# Changing a nanobody against a bacterial nucleotidyltransferase

The surface covered by the binder, a nanobody, is a mostly helical face of a bacterial nucleotidyltransferase, where hydrophobic side chains lie among acidic and basic ones. Structures and outcomes here are computed rather than measured, with each change judged by how a prediction model scores the interface.

Target sequence: MRRDARAYLWDIQQAADAIMRFLDGFDPTTFAENELVYSAVERKFEIIGEALGQLAKVDPDLALRVPDMRDIIAFRNVLIHGYAGIEHRRVWDIAQSALPGLRTVVAELLGDLGR

Starting nanobody: QVQLQESGGGLVQAGGSLRLSCAASRSSPFIFDMNWYRQPPGMQRELVATITADGRTNYADSVKGRFTISRDRARNTVYLQMNSLKPEDTGVYYCNAVQLDLDTVRDVDYWGQGTQVTVSS

The two are predicted to dock like this:
Amino acid sequence: MRRDARAYLWDIQQAADAIMRFLDGFDPTTFAENELVYSAVERKFEIIGEALGQLAKVDPDLALRVPDMRDIIAFRNVLIHGYAGIEHRRVWDIAQSALPGLRTVVAELLGDLGR
Amino acid sequence: QVQLQESGGGLVQAGGSLRLSCAASRSSPFIFDMNWYRQPPGMQRELVATITADGRTNYADSVKGRFTISRDRARNTVYLQMNSLKPEDTGVYYCNAVQLDLDTVRDVDYWGQGTQVTVSS
């Protein structure tokens, strides 16, 4: 059992699932107007990117199976270091385009590691 | 750097159908809206149809009920099914994608080269 890899995948799953809960009942306009919600979603994306970065260090072959891994890590860097700030509608759009595939694969990988 | 390539244009009689395709050179979670525009002869380019990142669609009034936009994320392709074509649908049809550029943190529009649609009476 790979404890570090499982822990990072678990963190990703929990953060991605939280984003889905936070977005429930919103649309891109109402999301972009709600500072509490978009700040929480952005924080969860930062967690996902950090956990993916750590996964890539401890198990690079496993990390490469995660769809859009490098792009999601790059997005975390934008959220942390971006001086101009990202339009919050784009955070909504990234959640819609990236999370379904991410959640599916992470669940598969956790199952493969023998939970 | 995504590249967009349209196909499926051509000459068709009024009342006919065409399906346009727009293939993107790569997938990316940072490509959000995909759009079809058209430029009729001697006129400005106009928005025809939109599909958003979450799959919502919108159409110009002049094409509602006749045109359908769809997206196949597995193939990185957006389609425009055009039914009940009229001579006024004649023009160059352009695919457009909106992408976040992670270096500048700005939206960037990407455009295809266009495909000619000619509807004869």

Numbering runs sequentially along each chain, without an antibody scheme. Target residues are always marked as such, and all others belong to the binder. Each design is built from and compared with the incumbent, the best design so far.

## Design 1: p.Pro29Val + p.Ala53Val

Problem: Pro29 in CDR1 touches target Asp68, Asp71 and Ala98, and its backbone hydrogen-bonds to target Ser97. Ala53 in CDR2 rests on target Asp93. How does valine fare at both?

Solution: The design underperforms badly in silico and has no reliable pose. Losing proline's rigidity or crowding position 53 could be responsible.

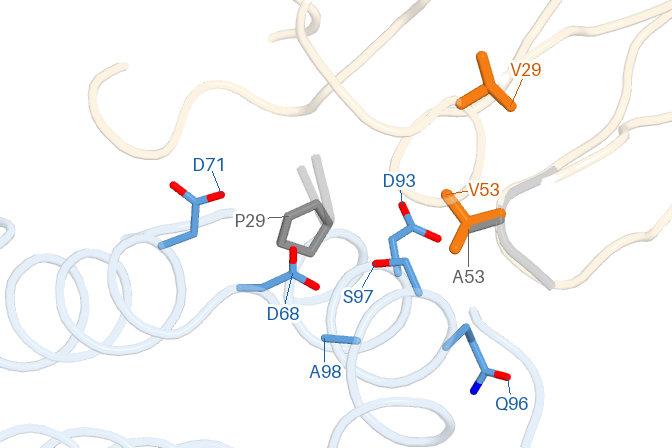
The p.Pro29Val + p.Ala53Val variant overlaid on the earlier pose near target Asp68, Asp93 and Ser97, with old side chains gray, new ones orange and target residues blue. Throughout, dashed lines are the polar contacts of just the one model drawn; the text counts only contacts that most of the models share.

## Design 2: p.Phe32Tyr + p.Thr52Arg

Problem: Phe32 in CDR1 lies against target Arg90, Asp93 and Ile94, while Thr52 in CDR2 makes no lasting contact. What do a hydroxyl and a positive charge bring?

Solution: The modelled interface improves, and this becomes the incumbent. Tyr32 keeps the same neighbours. Arg52 forms a salt bridge with target Asp93, which may outweigh its closeness to the like-charged target Arg89.

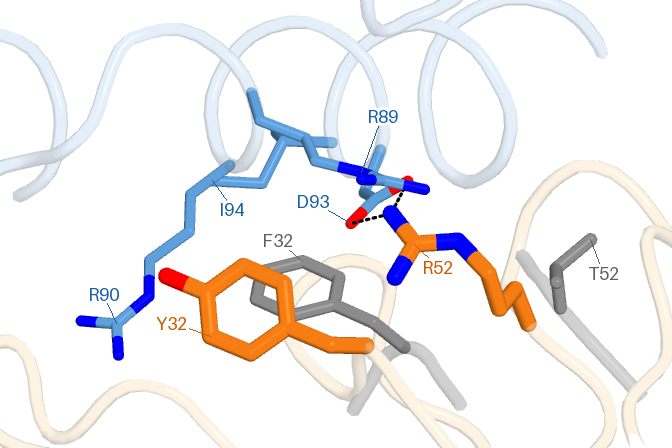
The p.Phe32Tyr + p.Thr52Arg changes beside target Arg89, Arg90, Asp93 and Ile94.

## Design 3: p.Phe30Trp + p.Leu102Ala

Problem: Phe30 in CDR1 meets target Asp71, Phe75 and Ile94. Leu102 in CDR3 covers target Asp71, Ala74, Phe75 and Val78. What if one grows and the other shrinks?

Solution: The result is far inferior by the score. Trp30 adds target Asp68, Ile72 and Ala98, but Ala102 only grazes the surface. Lost hydrophobic cover or an oversized ring may outweigh the extra contacts.

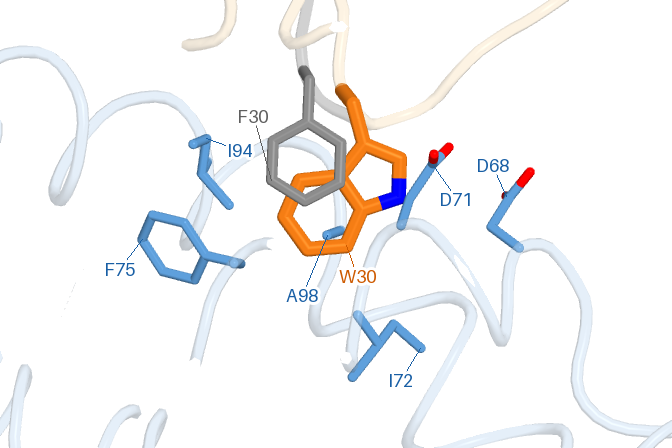
The p.Phe30Trp change among target Asp71, Ile72, Phe75 and Ile94.

## Design 4: p.Tyr32Arg + p.Arg56Tyr

Problem: Tyr32 contacts target Arg90, Asp93 and Ile94, and Arg56 in CDR2 leans on target Pro28. What happens when they trade side chains?

Solution: The design is level with the incumbent in silico and is not kept. Arg32 touches only target Arg90, and Tyr56 finds no stable partner. A new backbone hydrogen bond from Phe30 to target Arg90 may offset these losses.

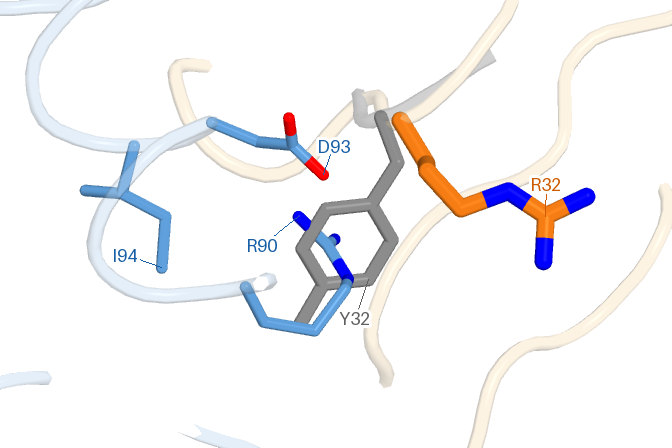
The p.Tyr32Arg change near target Arg90, Asp93 and Ile94.

## Design 5: p.Phe30Lys + p.Val105Ala

Problem: Phe30 sits against target Asp71, Phe75 and Ile94, and Val105 in CDR3 against target Val78. How do lysine and alanine compare?

Solution: This is expected to be a much weaker binder, and its placement is uncertain. Lysine could pair with target Asp71, but burying its charge beside hydrophobic residues is probably costly. Alanine also offers less packing surface.

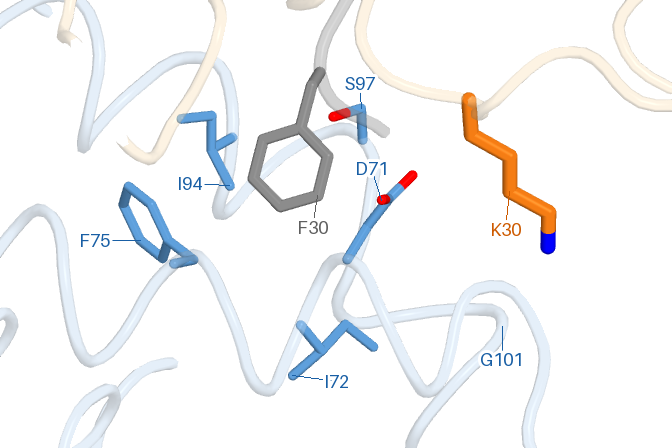
The p.Phe30Lys variant overlaid on the earlier pose near target Asp71, Phe75 and Ile94.

## Design 6: p.Arg52Lys + p.Ala53Tyr

Problem: Arg52 touches target Arg89 and bridges to target Asp93, which Ala53 also contacts. What follows from a different cation and a large ring?

Solution: The modelled interface deteriorates sharply, leaving no dependable pose. Tyrosine may not fit where alanine does, and lysine lacks arginine's broad hydrogen-bonding group.

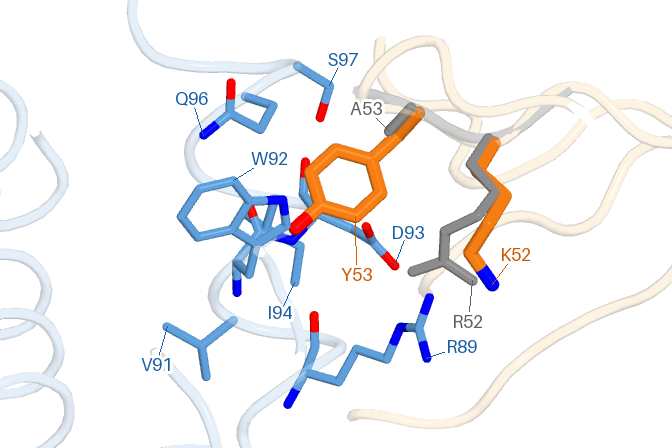
The p.Arg52Lys + p.Ala53Tyr variant overlaid on the earlier pose near target Arg89, Asp93 and Gln96.

## Design 7: p.Pro29Leu + p.Tyr32Phe

Problem: Pro29 nestles against target Asp68, Ser97 and Ala98, and Tyr32 against target Arg90, Asp93 and Ile94. Does a more hydrophobic CDR1 suit them?

Solution: By the score it is greatly inferior, with no trustworthy pose. Phe32 is compatible with the starting complex, so suspicion falls mainly on replacing proline.

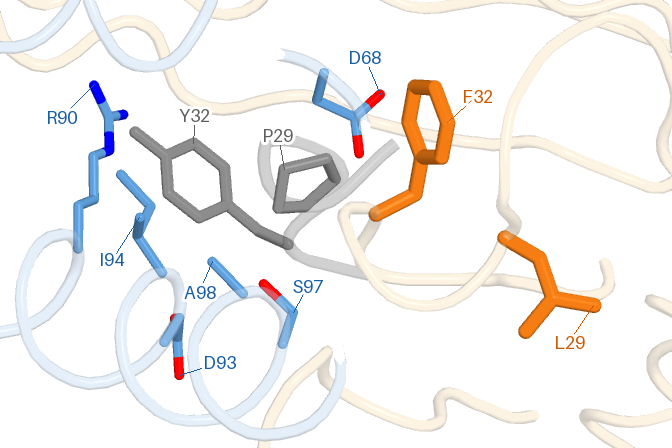
The p.Pro29Leu + p.Tyr32Phe variant overlaid on the earlier pose near target Asp68, Arg90 and Ser97.

## Design 8: p.Arg56Tyr + p.Leu100Phe

Problem: Arg56 touches target Pro28, while Leu100 in CDR3 just brushes target Phe75, Ile86 and Ile94. What do two aromatic rings do?

Solution: The pair underperforms in silico. Phe100 settles against target Val78, Ile86 and Arg90, but Tyr56 holds no contact and Arg52 stops packing against target Arg89. Neither change can be blamed alone.

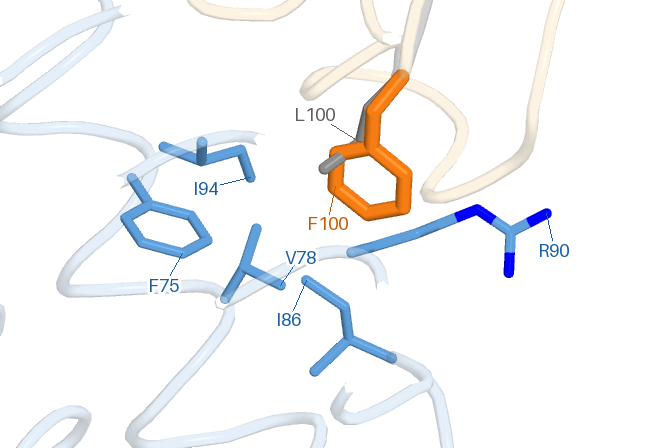
The p.Leu100Phe change near target Val78, Ile86 and Arg90.

## Design 9: p.Asp33Glu + p.Leu100Phe

Problem: Asp33 in CDR1 has no steady partner in the incumbent, and Leu100 only skims target Phe75, Ile86 and Ile94. What if both are enlarged?

Solution: This design is expected to be a stronger binder and becomes the incumbent. Phe100 reaches target Phe75, Val78, Ile86, Arg90 and Ile94. Tyr32 gains a hydrogen bond to target Arg90, although Arg52 loses its salt bridge. The ring plausibly fills a hydrophobic patch, but given Design 8, Glu33 may matter despite making no lasting contact.

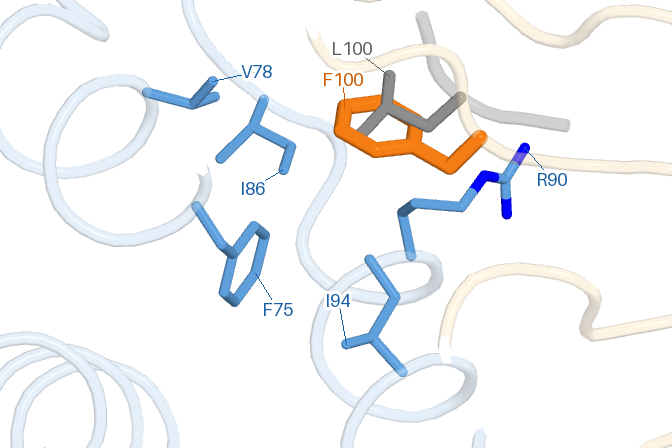
The p.Leu100Phe change among target Phe75, Val78, Ile86, Arg90 and Ile94.

## Design 10: p.Pro29Met + p.Phe100Ile

Problem: Pro29 contacts target Asp68, Ser97 and Ala98, and Phe100 spans the patch around target Phe75 and Ile86. Can open-chain side chains do these jobs?

Solution: The modelled interface deteriorates. Met29 reaches further, to target Pro67, Gly101 and Leu102, but Ile100 keeps only target Arg90 and Ile94. The gains may not repay the loss of proline's stiffness and phenylalanine's breadth.

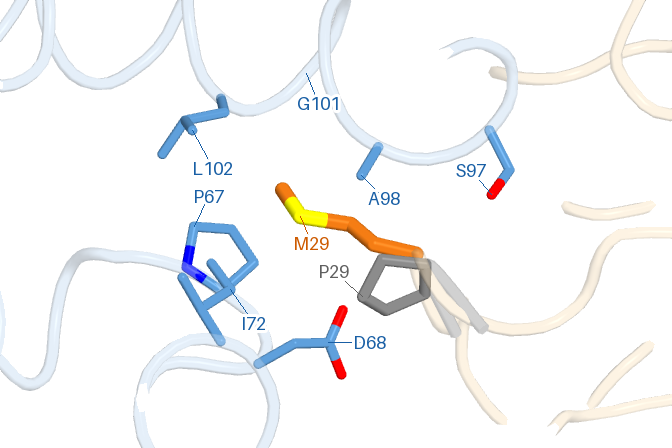
The p.Pro29Met change near target Pro67, Asp68, Ala98 and Gly101.

## Design 11: p.Ala53Gln + p.Arg56Tyr

Problem: Ala53 now rests on target Gln96 and Ser97, and Arg56 on target Pro28. How do an amide and a ring perform here?

Solution: They underperform by a wide margin in silico. Gln53 retains only target Ser97, Tyr56 has no partner, and Arg26 loses a salt bridge to target Asp68. As with valine and tyrosine, a larger residue at 53 may displace the binder.

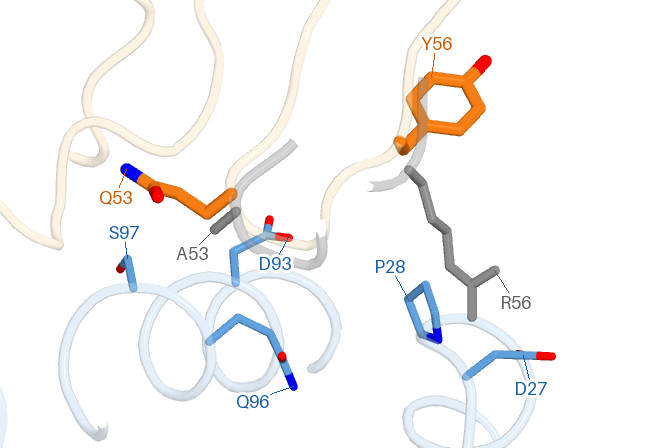
The p.Ala53Gln + p.Arg56Tyr changes near target Pro28, Gln96 and Ser97.

## Design 12: p.Pro29Asn + p.Tyr32Gln

Problem: Pro29 touches target Asp68, Ser97 and Ala98. Tyr32 lies on target Arg90 and Asp93, hydrogen-bonding to the arginine. Do two amides suit these largely polar neighbours?

Solution: A far weaker binder is expected. Asn29 and Gln32 make only glancing contact, although Arg52 regains its salt bridge with target Asp93. Shape seems to count for more here than polarity.

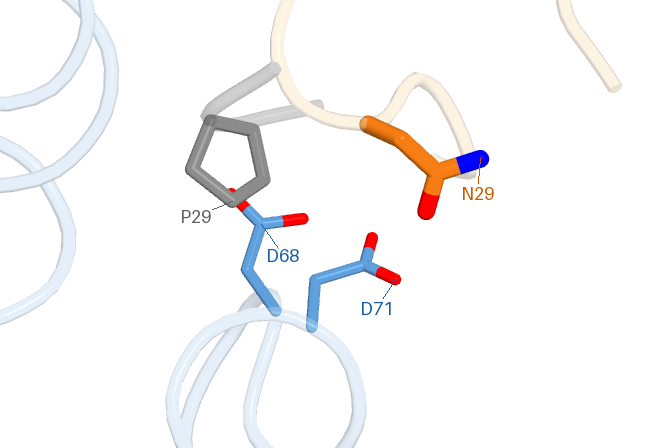
The p.Pro29Asn change near target Asp68 and Asp71, with the old binder overlaid on the new pose.

## Design 13: p.Arg56Tyr + p.Gln99Lys

Problem: Arg56 contacts target Pro28, while Gln99 in CDR3 has no regular partner. What comes of moving a positive charge between these loops?

Solution: The design is superior by the score and becomes the incumbent. Neither new side chain touches the target steadily, though Asp54 gains packing against target Trp92. The contacts do not readily explain the gain, and Tyr56 also appears in level and losing designs.

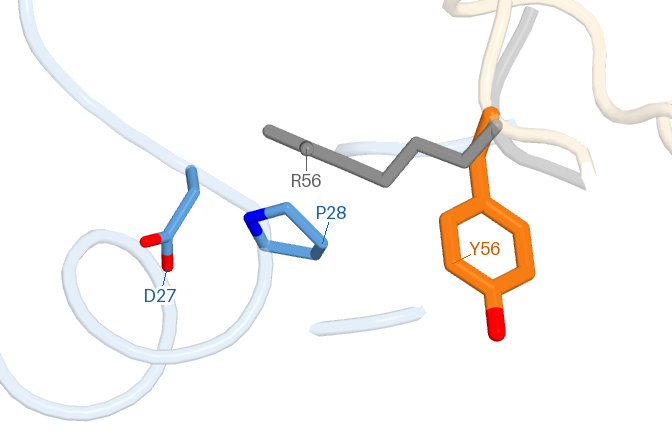
The p.Arg56Tyr change near target Asp27 and Pro28.

## Design 14: p.Tyr32Lys + p.Asp54Asn

Problem: Tyr32 hydrogen-bonds to target Arg90 and touches target Asp93. Asp54 in CDR2 hydrogen-bonds to target Trp92 and touches target Gln96. What does a more positive binder do?

Solution: It heavily underperforms in silico, without a convincing pose. Asparagine may accept the hydrogen bond less well. Repulsion between lysine and target Arg90 is a doubtful explanation, since Design 4 tolerates arginine at 32.

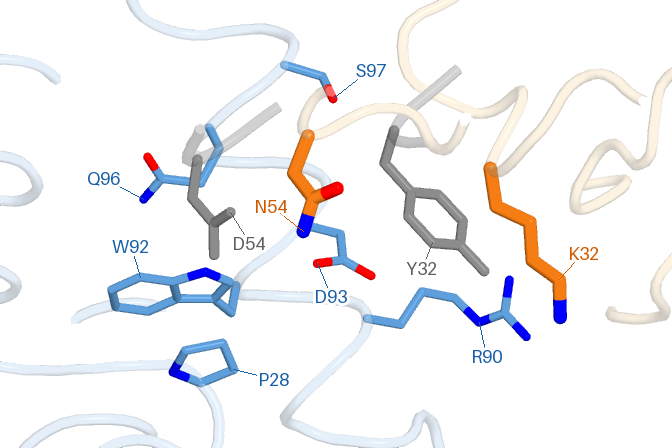
The p.Tyr32Lys + p.Asp54Asn changes near target Arg90, Trp92, Asp93 and Gln96.

## Design 15: p.Phe30Asp + p.Leu102Met

Problem: Phe30 contacts target Asp71, Ile72, Phe75 and Ile94, and Leu102 contacts target Asp71, Ala74 and Phe75. How do an acid and a flexible hydrophobic chain fare?

Solution: The modelled interface deteriorates severely, and no pose is credible. Methionine is the milder change. Aspartate is the likelier cause, putting charge in a hydrophobic site beside the like-charged target Asp71.

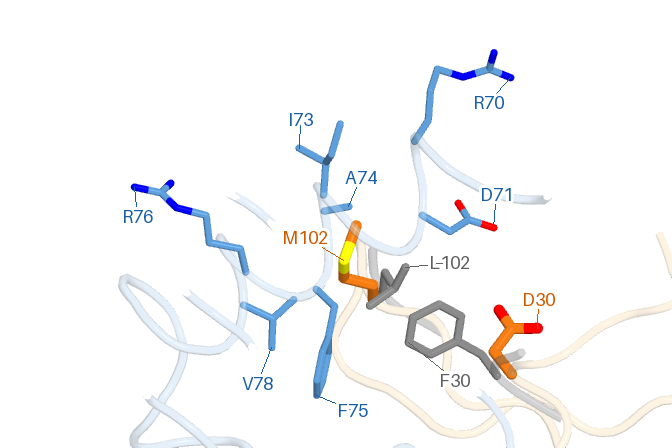
The p.Phe30Asp + p.Leu102Met variant overlaid on the earlier pose near target Asp71, Ala74 and Phe75.

## Design 16: p.Ser28Ala + p.Asp54Glu

Problem: Ser28 in CDR1 grazes target Asp68. Asp54 lies against target Trp92 and Gln96, hydrogen-bonding to the tryptophan. Do a lost hydroxyl and a longer acid matter?

Solution: The design is inferior by the score. Glu54 keeps the packing but loses the hydrogen bond and approaches the like-charged target Asp93. Ala28 has no stable contact, and Pro29 loses its bond to target Ser97. Either loop could account for the decline.

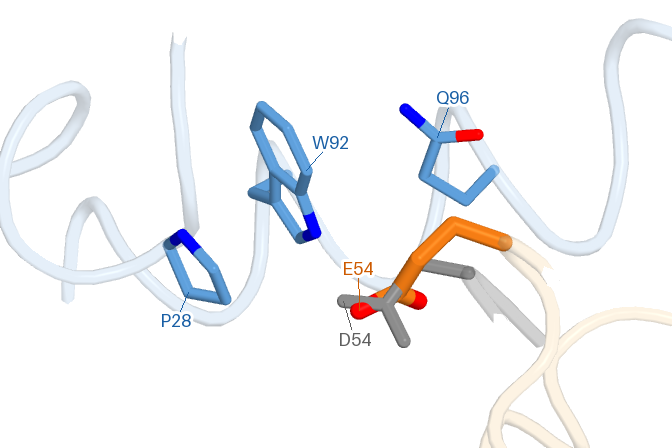
The p.Asp54Glu change near target Pro28, Trp92 and Gln96.

## Design 17: p.Ser28Val + p.Asp54Ser

Problem: Ser28 lightly touches target Asp68, and Asp54 engages target Trp92 and Gln96. What about a branched residue at 28 and a small, neutral one at 54?

Solution: This is expected to be a much weaker binder, with no well-defined pose. Serine may be too short to reach target Trp92, and valine could distort CDR1.

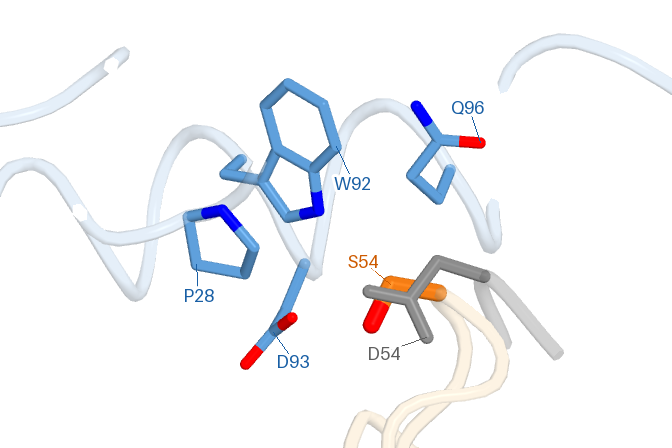
The p.Asp54Ser change near target Trp92, Asp93 and Gln96.

## The best design

Design 13 is the best overall. It far outperforms the start in silico and has a confidently predicted interface. It carries p.Phe32Tyr + p.Asp33Glu + p.Thr52Arg + p.Arg56Tyr + p.Gln99Lys + p.Leu100Phe.

Final nanobody: QVQLQESGGGLVQAGGSLRLSCAASRSSPFIYEMNWYRQPPGMQRELVATIRADGYTNYADSVKGRFTISRDRARNTVYLQMNSLKPEDTGVYYCNAVKFDLDTVRDVDYWGQGTQVTVSS

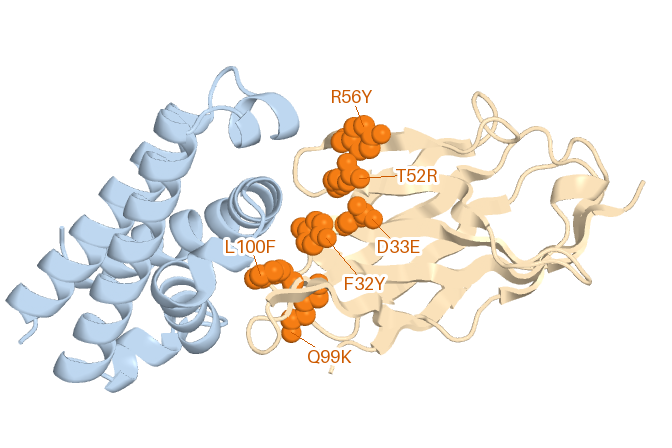
The whole final complex, with the target pale blue, the binder pale orange and side chains that differ from the start as orange spheres.

## What this target wants

The predictions favor hydrophobic cover over target Ile72, Ala74, Phe75, Val78, Ile86 and Ile94, supplied by the rings of Phe30 and Phe100 and the aliphatic Leu102 and Val105. Beside this core they favor rigid proline at 29, small alanine at 53, tyrosine at 32 to bond with target Arg90, and a short acid at 54 to bond with target Trp92. Arg26 and Asp107 add salt bridges to target Asp68 and Arg90, respectively. Glu33, Arg52, Tyr56 and Lys99 arrive in improved designs, but their final contacts do not show why.

Changes always come in pairs, so individual preferences remain inferences. The predictions argue against charge at 30, bulk at 53, replacing Pro29 or Asp54, and trimming the hydrophobic side chains of CDR3. Extra contacts at one position do not guarantee a better modelled interface.